# Side-chain swaps in a nanobody against an Mrr domain protein

How do you cover a surface that is partly greasy and partly charged? This site, on a bacterial type IV restriction endonuclease Mrr domain-containing protein, combines a helix, strands and loops. A binder has to fit its nonpolar side chains while accommodating exposed backbone and charges of both signs.

Target sequence: MGKFAEYQLATDFRSRKRFPLSVYFNGLPDTDIANTPLNIIEVKQRVKFQRQDGKEMEIDVMALSDDNRVVLVEVKKRNERVGITVVKDFLEKCNTYATMFADKKIMPAFLSTGGFTEEALLFCEDKEIGTAEKIEYFV

Starting nanobody: QVQLQESGGGLVQAGGSLRLSCAASGSISDNYFWTWYRQAPGKQREWVATMFDDGEIRYASSVEGRFTLSRDNAKNTVYLQMNSLKPEDTAVYYCNLKNFTSSYWGQGTQVTVSS

Here is the predicted structure of the unmutated complex.
């Protein structure tokens, strides 16, 4: 179930020409990095890596652009709203990735088909994490 | 624009201590990570320690318990207190200041630990 939404997003990223990330996600900051259309050159799913203390981590979708931007996406397909704790766990993954790849420009995003609590949305806005509750396919 | 200046490196005997400093000039927002990396000749750059934007600090297992990261907000400076130094700590130490979209590097400071 979460795999289906994840697969749809990854397929869209692979097939779409230049597009702004705002096609898929709300709440992105008004910056050149967020507004510049992406040209995706590689998409990976279920990317595993380890924190230095051996904690295993997994990013559901990772999309590389040709201009050194990396879109990191967490995907949850559940009936219940995603709370702040789940978003904080995702942010920890992004922070860990950032220390491993100090020169990458990271664009975090969270797709939850069950939506988000108000606290989680405010946290996403504060941390500049894009949010979506469905995949809208615009071909 | 942010510029970083490391200082405090030098030659020290094994078991000794050094304190590295990284001073930032320019305007710094609250969402930046302060990180030390090190690189010995012929080796890949190694992560040492990070102070995250929420104040959480993490250390590489090779230095935990011996190194302490701290910050002086008034001086826009972070410090790496290095105790119980070992020859394998010999490297150029680099300060990095980044958020998700920007990354700034210092020029590095040499630390040499003699046996």
């Amino acid at each position: 179930m979460g795999k289906f939404a994840e697969y749809q997003l990854a397929t869209d990223f692979r097939s779409r020409k230049r597009f702004p990330l705002s096609v898929y996600f709300n709440g992105l900051p008004d910056t050149d990095i967020a507004n510049t259309p992406l040209n995706i050159i590689e998409v990976k799913q279920r990317v595993k890596f380890q924190r230095q203390d051996g904690k295993e981590m997994e990013i559901d979708v990772m999309a590389l652009s040709d201009d050194n931007r990396v879109v990191l996406v967490e995907v949850k397909k559940r009936n219940e709203r995603v709370g702040i704790t789940v978003v904080k766990d995702f942010l920890e993954k992004c922070n860990t990735y950032a220390t491993m790849f100090a020169d990458k420009k990271i664009m975090p995003a969270f797709l939850s088909t069950g939506g988000f609590t108000e606290e989680a949305l405010l946290f996403c806005e504060d941390k500049e994490i894009g949010t979506a509750e469905k995949i809208e396919y615009f071909v | 624009q942010v510029q970083l200046q490391e200082s405090g490196g030098g030659l020290v005997q094994a078991g000794g201590s050094l304190r590295l400093s990284c001073a930032a000039s320019g305007s710094i927002s609250d969402n930046y990570f302060w990180t030390w990396y090190r690189q010995a000749p012929g080796k890949q750059r190694e992560w040492v320690a990070t102070m995250f934007d929420d104040g959480e600090i993490r250390y590489a297992s090779s230095v935990e318990g011996r190194f302490t990261l701290s910050r002086d907000n008034a001086k826009n400076t972070v410090y790496l207190q290095m105790n119980s130094l070992k020859p394998e700590d010999t490297a150029v130490y680099y300060c990095n200041l980044k958020n998700f979209t920007s990354s700034y590097w210092g020029q590095g400071t040499q630390v040499t630990v003699s046996s």

Numbering runs sequentially along each chain, without an antibody scheme. All structures and binding effects here are computed rather than measured, so they may be mistaken. Each round is compared with the parent, meaning the best design up to that point, and every swap is in the nanobody.

## Round 1: F52Y

With F52Y, the nanobody is predicted to bind much more weakly. Its CDR2 residue Phe52 rests against Asn95 and Thr99 on the target helix. Tyrosine keeps Asn95 but loses Thr99, and the pose shifts, suggesting that the added hydroxyl is hard to accommodate. The starting design stays the parent.

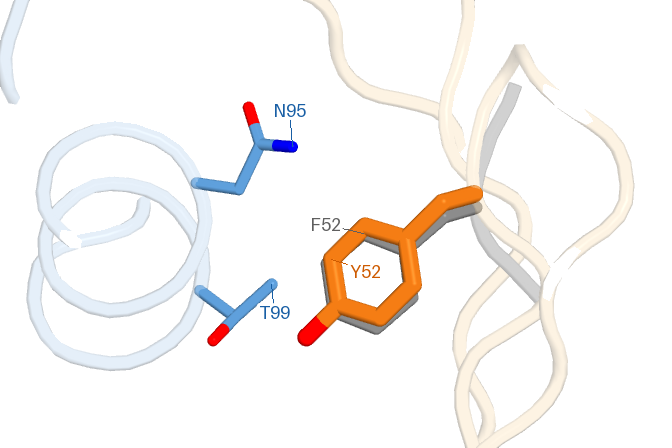
F52Y near target Asn95 and Thr99, with the old side chain gray, the new one orange and target residues blue. The close-ups each come from a single predicted structure, whose polar contacts are dashed; only those that persist from model to model count as bonds in the text.

## Round 2: F33W, F52W and R58E

Together, F33W, F52W and R58E give weaker predicted binding. In CDR1, Trp33 touches target Ala98, where Phe33 touched Asn95. Trp52 preserves the old ring's contacts, but binder Thr50 loses target Thr99.

Arg58 in CDR2 lay against the similarly charged target Arg51 and hydrogen-bonded to target Thr96. Glutamate removes that repulsion, yet finds no steady partner. The costs cannot be separated, and none of the swaps is kept.

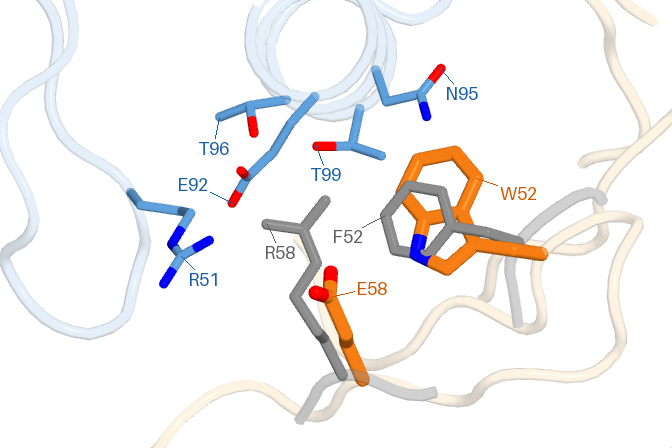
F52W and R58E with target Arg51, Glu92, Asn95, Thr96 and Thr99.

## Round 3: N31L, F52W and S102E

The variant carrying N31L, F52W and S102E is predicted to bind more weakly. Binder positions 31 and 102 have no lasting target contact before or after. The nanobody docks differently, with Trp52 against target Arg14, Ile41 and Glu42 and hydrogen-bonded to the Val43 backbone. These contacts replace its hold on the helix, and the parent stands.

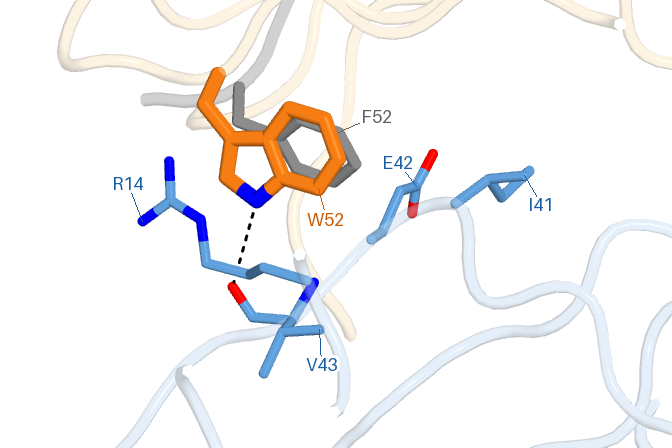
F52W with target Arg14, Ile41, Glu42 and Val43, the parent overlaid on the variant's pose.

## Round 4: N96E, F100W and S103N

Combining N96E, F100W and S103N in CDR3 makes predicted binding much weaker, with no reliable pose. In the parent, Phe100 nestles among target Leu91, Cys94, Ala98, Ile106 and Pro108, and its backbone hydrogen-bonds to that of Ile106. Binder Ser103 hydrogen-bonds to the backbone of target Ala102, which Asn96 only grazes. Tryptophan may overfill the hydrophobic pocket, though either companion could contribute. The set is dropped.

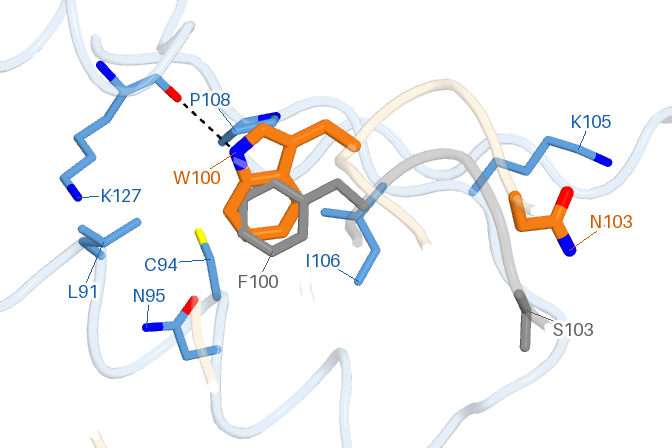
F100W and S103N with target Leu91, Cys94, Ile106, Pro108 and nearby residues.

## Round 5: F52T, F100S and T101K

After F52T, F100S and T101K, the nanobody is predicted to bind far more weakly and has no dependable placement. Small polar groups replace both the ring on the helix and the ring in the pocket, while a charge replaces the threonine touching target Ile33. Lost nonpolar packing is a plausible cause. The parent is unchanged.

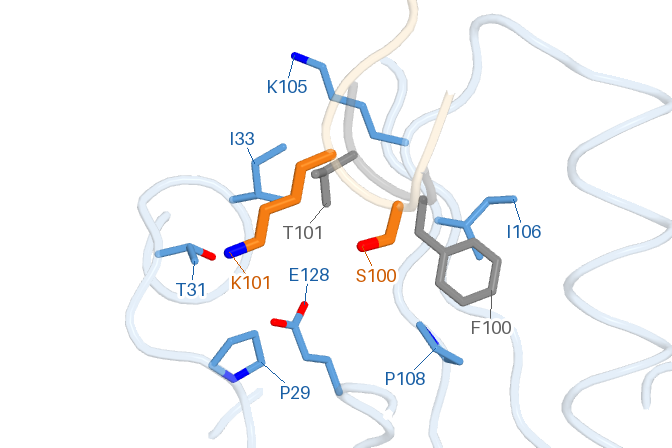
F100S and T101K overlaid on the parent's pose, near target Ile33, Ile106 and Pro108.

## Round 6: F100N

F100N alone yields much weaker predicted binding and no trustworthy pose, which isolates position 100 as important. An amide needs hydrogen-bond partners to repay the cost of leaving water, and the pocket's largely nonpolar lining probably offers too few. Phe100 stays.

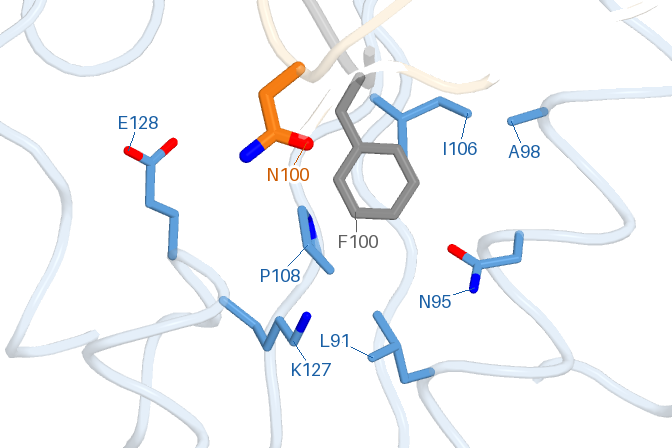
F100N overlaid on the parent's pose, near target Leu91, Ala98, Ile106 and Pro108.

## Round 7: F100V

The F100V variant is also predicted to bind much more weakly, again without a settled pose. Being hydrophobic is apparently not enough. Valine is short and branches next to the backbone, so it probably cannot reach as far into the pocket as phenylalanine. It is discarded.

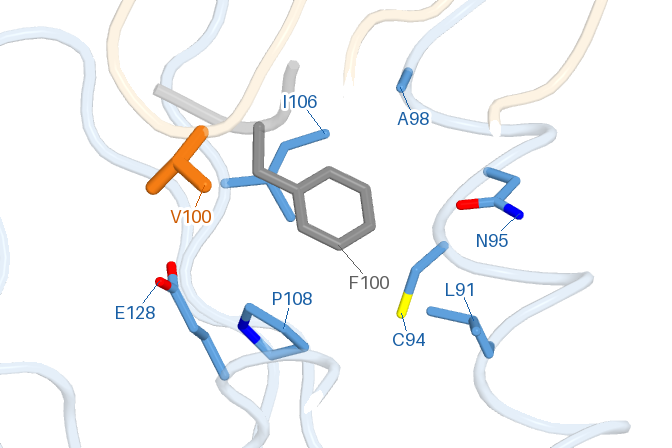
F100V overlaid on the parent's pose, near target Leu91, Cys94, Ile106 and Pro108.

## Round 8: F33M, R58Y and F100L

For F33M, R58Y and F100L, the prediction is far weaker binding with no credible pose. The swaps remove the ring against target Asn95, the arginine that bonds to target Thr96 and the ring in the pocket. With all these regions altered, leucine itself cannot be judged. Nothing carries forward.

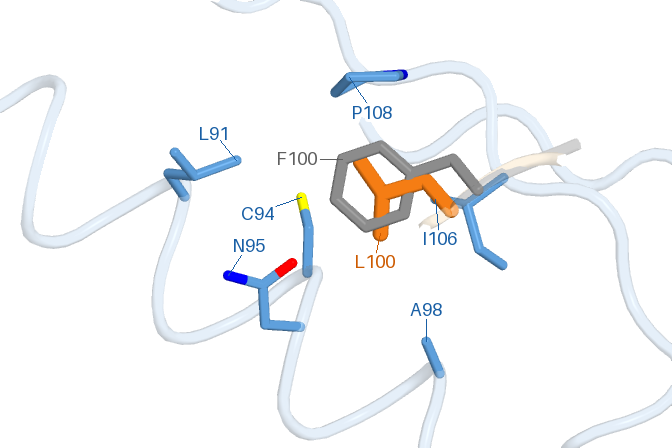
F100L with target Leu91, Cys94, Asn95, Ala98, Ile106 and Pro108.

## Round 9: F33Y, T50M and F100M

A design with F33Y, T50M and F100M is predicted to bind much more weakly, and its placement is uncertain. Methionine is greasy but flexible, and may fill the pocket less firmly than a ring. It could also crowd target Thr99 when it replaces the compact Thr50, while Tyr33 adds a hydroxyl near target Asn95. No single cause can be assigned, and the parent remains.

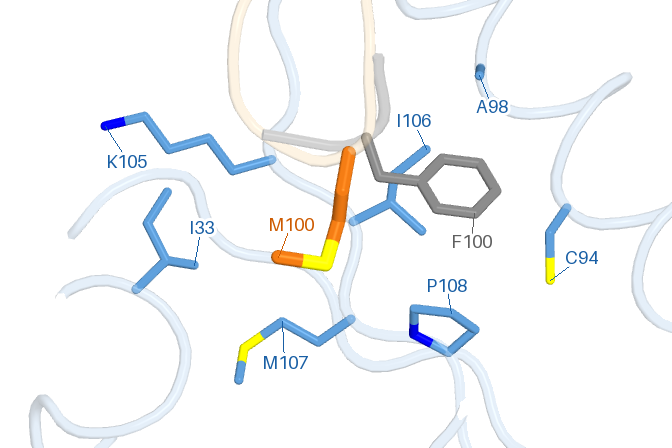
F100M overlaid on the parent's pose, near target Cys94, Ala98, Ile106 and Pro108.

## Round 10: T50H, R58Y and S103W

Predicted binding becomes much weaker with T50H, R58Y and S103W, and no convincing pose emerges even though Phe100 is intact. Rings replace side chains that met target Thr99, Arg51, Thr96 and the Ala102 backbone. Crowding or lost hydrogen bonds could be responsible. The starting design is still the parent.

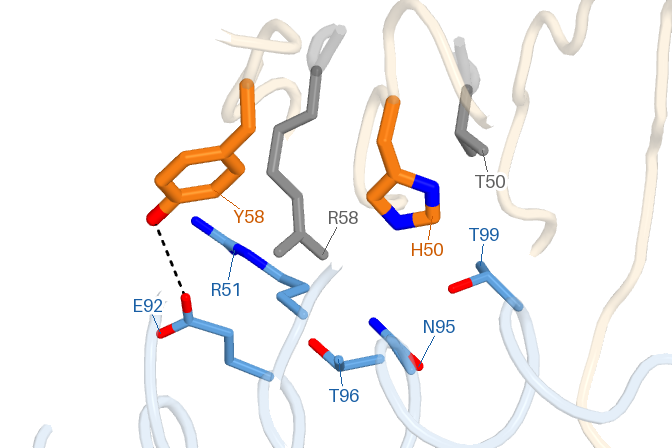
R58Y and T50H with target Arg51, Glu92, Asn95, Thr96 and Thr99.

## Round 11: Y32M

Y32M gives a nanobody that is predicted to bind more tightly. Neither tyrosine nor methionine at this CDR1 position contacts the target consistently, so the contacts do not explain the gain. An effect on the loop's shape is possible. This variant becomes the parent.

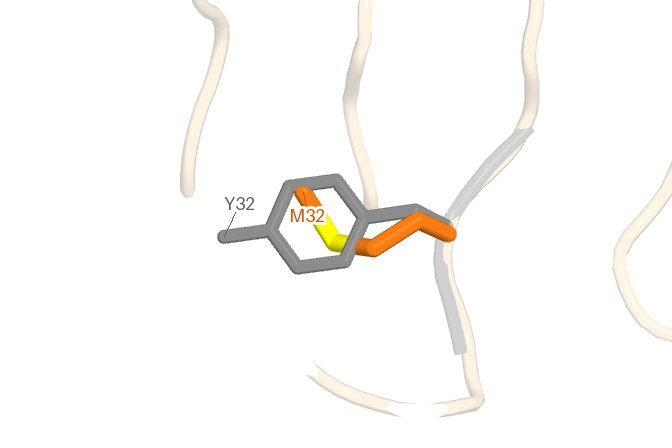
Y32M, with no target residue near enough to be drawn.

## Round 12: F33W

Adding F33W leaves the design predicted to bind more weakly. Tryptophan keeps the phenylalanine's contact with target Asn95 and also reaches Ala98. Touching more of the helix brings no benefit here, perhaps because the larger ring sits less comfortably. Phe33 is retained.

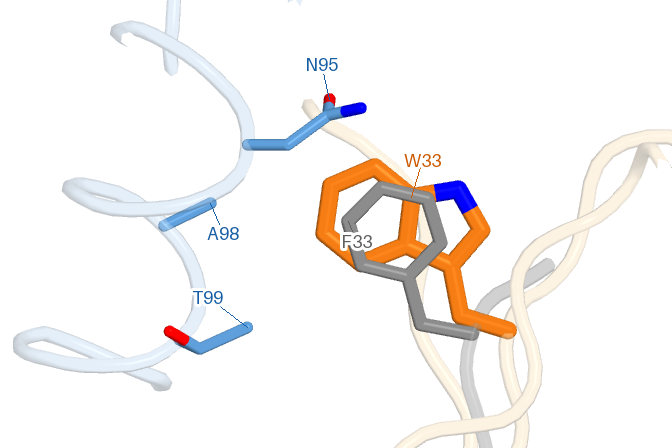
F33W with target Asn95, Ala98 and Thr99.

## Round 13: F52W

On its own, F52W is predicted to make binding much weaker. Trp52 touches target Asn95 and Thr99 just as Phe52 does, so the contacts give no clear reason. Taken with the tyrosine result, this suggests little tolerance for anything larger than phenylalanine. The swap is set aside.

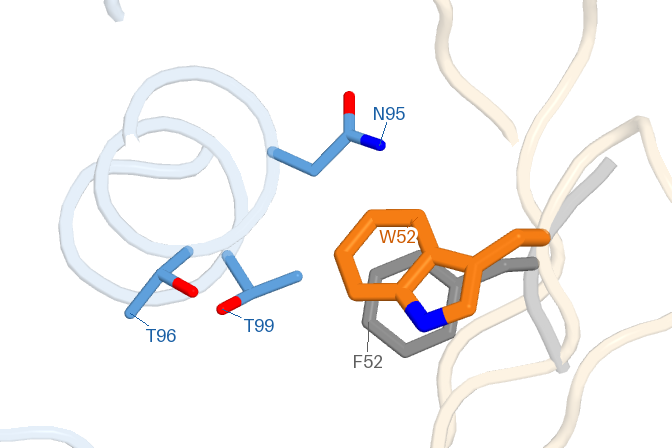
F52W with target Asn95, Thr96 and Thr99.

## Round 14: N31L, K98R and F100L

With N31L, K98R and F100L, the nanobody is predicted to bind more tightly. In CDR3, Lys98 simply rested on target Ala102. Arg98 lies against target Ala98 and hydrogen-bonds to the backbone of Ala102 and Lys104, a job that suits its branched guanidinium group.

Leu100 keeps target Cys94, Ile106, Pro108 and the backbone bond, but gives up Leu91 and Ala98. Leu31 makes no steady contact. Elsewhere, binder Arg58 gains a hydrogen bond to target Thr96, Trp105 loses its bond to target Asp103, and Glu56 approaches the similarly charged target Glu92.

Arginine's new bonds are a likely source of the gain, though no swap is isolated. Leucine can evidently serve in the pocket in this setting. All three swaps enter the parent.

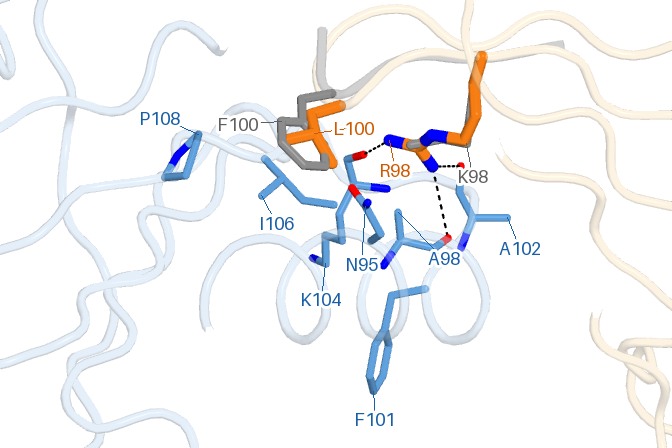
F100L and K98R with target Ala98, Ala102, Lys104, Ile106 and Pro108.

## Round 15: F52W, R58E and L100F

The combination of F52W, R58E and L100F is predicted to bind far more weakly. Glu58 forms a salt bridge with target Arg51, replacing arginine's bridge to Glu92 and bond to Thr96. Phe100 regains target Leu91 and adds Asn95.

Trp52 keeps the usual partners, but binder Phe33 loses target Asn95 and Thr50 loses Thr99. Given round 13, tryptophan is the main suspect, possibly pushing its neighbors off the helix. The parent holds.

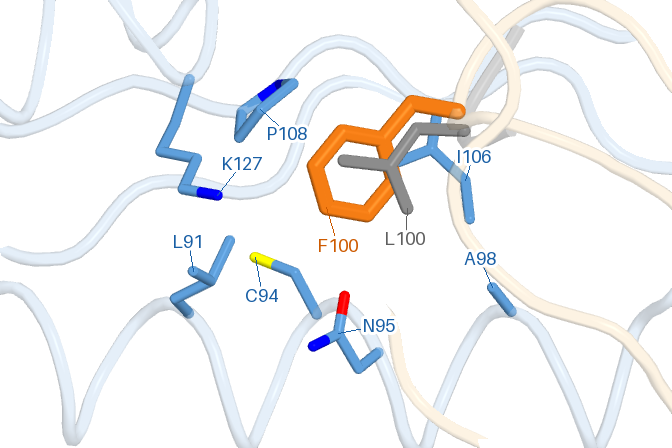
L100F with target Leu91, Cys94, Asn95, Ile106 and Pro108.

## Round 16: E56K, R58E and L100F

Tighter binding is predicted for E56K, R58E and L100F. In CDR2, Lys56 turns a repulsion from target Glu92 into a salt bridge. Glu58 gives up arginine's links to target Glu92 and Thr96, but bridges to Arg51 and Lys55. Some like charges remain close: Lys56 to target Lys55, and Glu58 to target Glu92.

Phe100 reaches target Leu91 again, and framework Trp47 trades target Gln52 for Arg51, Asp53 and Thr99. Unlike round 15, this variant keeps Phe52 and reverses both CDR2 charges. Better charge matching plausibly helps, but the credit belongs to the set, which becomes the parent.

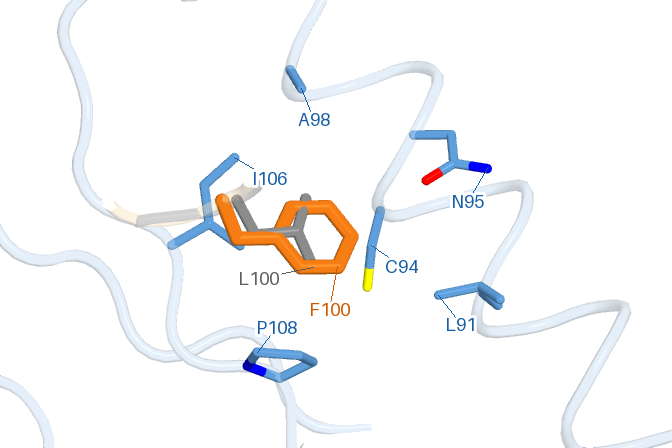
L100F with target Leu91, Cys94, Ala98, Ile106 and Pro108.

## Round 17: D53V, Y59I and F100Y

Introducing D53V, Y59I and F100Y produces much weaker predicted binding and no reliable pose. In the parent, binder Asp53 only brushes target Lys127, and Tyr59 only brushes target Asp53. Burying a hydroxyl in the pocket is therefore a likely problem, although the CDR2 swaps could disturb their own loop. None is adopted.

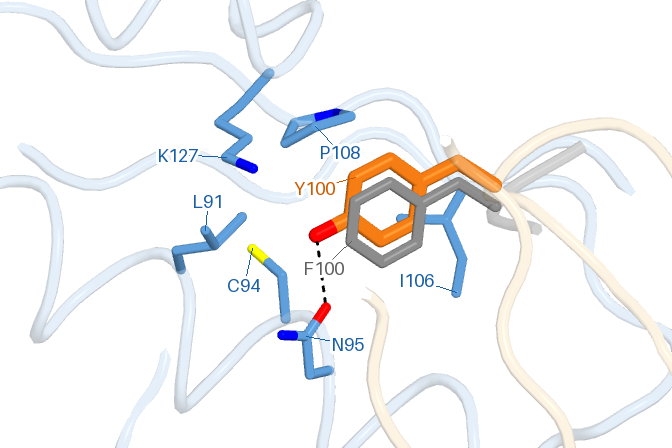
F100Y with target Leu91, Cys94, Ile106, Pro108 and Lys127.

## Round 18: R98I

R98I is predicted to bind much more weakly, with no dependable pose. The parent's Arg98 lies against target Ala98 and hydrogen-bonds to the backbone of Phe101, Ala102 and Lys104. Isoleucine has neither the reach nor the donors to do this, which supports a central role for those bonds. Arg98 stays.

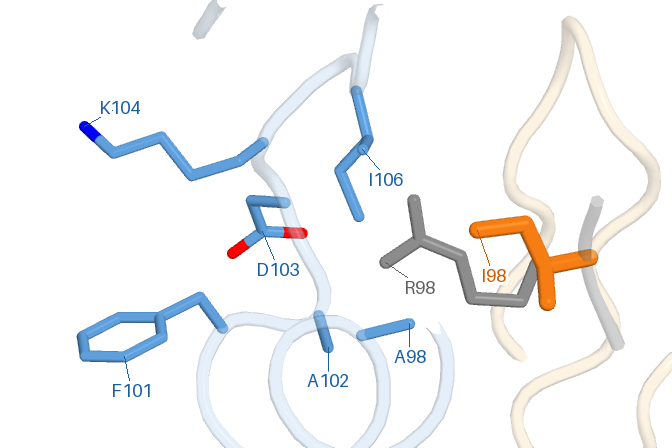
R98I overlaid on the parent's pose, with target Ala98, Phe101, Ala102, Asp103, Lys104 and Ile106.

## The resulting design

The best design comes from round 16 and carries N31L, Y32M, E56K, R58E and K98R, with position 100 back to phenylalanine. It is predicted to bind much more tightly than the starting nanobody, and its modelled interface is confident.

Final sequence: QVQLQESGGGLVQAGGSLRLSCAASGSISDLMFWTWYRQAPGKQREWVATMFDDGKIEYASSVEGRFTLSRDNAKNTVYLQMNSLKPEDTAVYYCNLRNFTSSYWGQGTQVTVSS

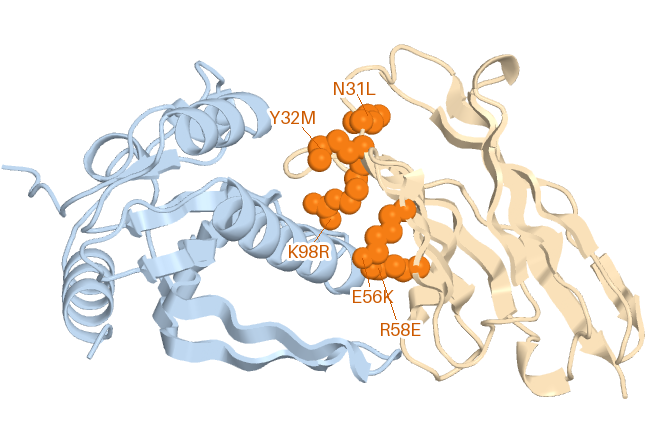
The whole final complex, with the target pale blue, the binder pale orange and side chains that differ from the start as orange spheres.

## What this target wants

The predictions favor a sizeable hydrophobic side chain at binder position 100, in the pocket formed by target Leu91, Cys94, Ile106 and Pro108. Phenylalanine fits, leucine serves in one combination, and valine and asparagine fare badly. Arginine at 98 is favored for donating hydrogen bonds to the target loop's backbone.

Against target Asn95 and Thr99, the favored arrangement keeps Phe33 and Phe52 alongside Thr50. Lys56 and Glu58, taken together, complement target Glu92, Arg51 and Lys55. The framework also contributes in the model: Tyr37 hydrogen-bonds to the target Thr99 backbone, Trp47 covers Arg51, Asp53 and Thr99, and Arg45 and Trp105 engage Asp103. Met32 helps for reasons the contacts do not show.

The predictions argue against enlarging the rings at 33 or 52, putting small or polar side chains in the pocket, and removing the hydrogen-bond donors at 98.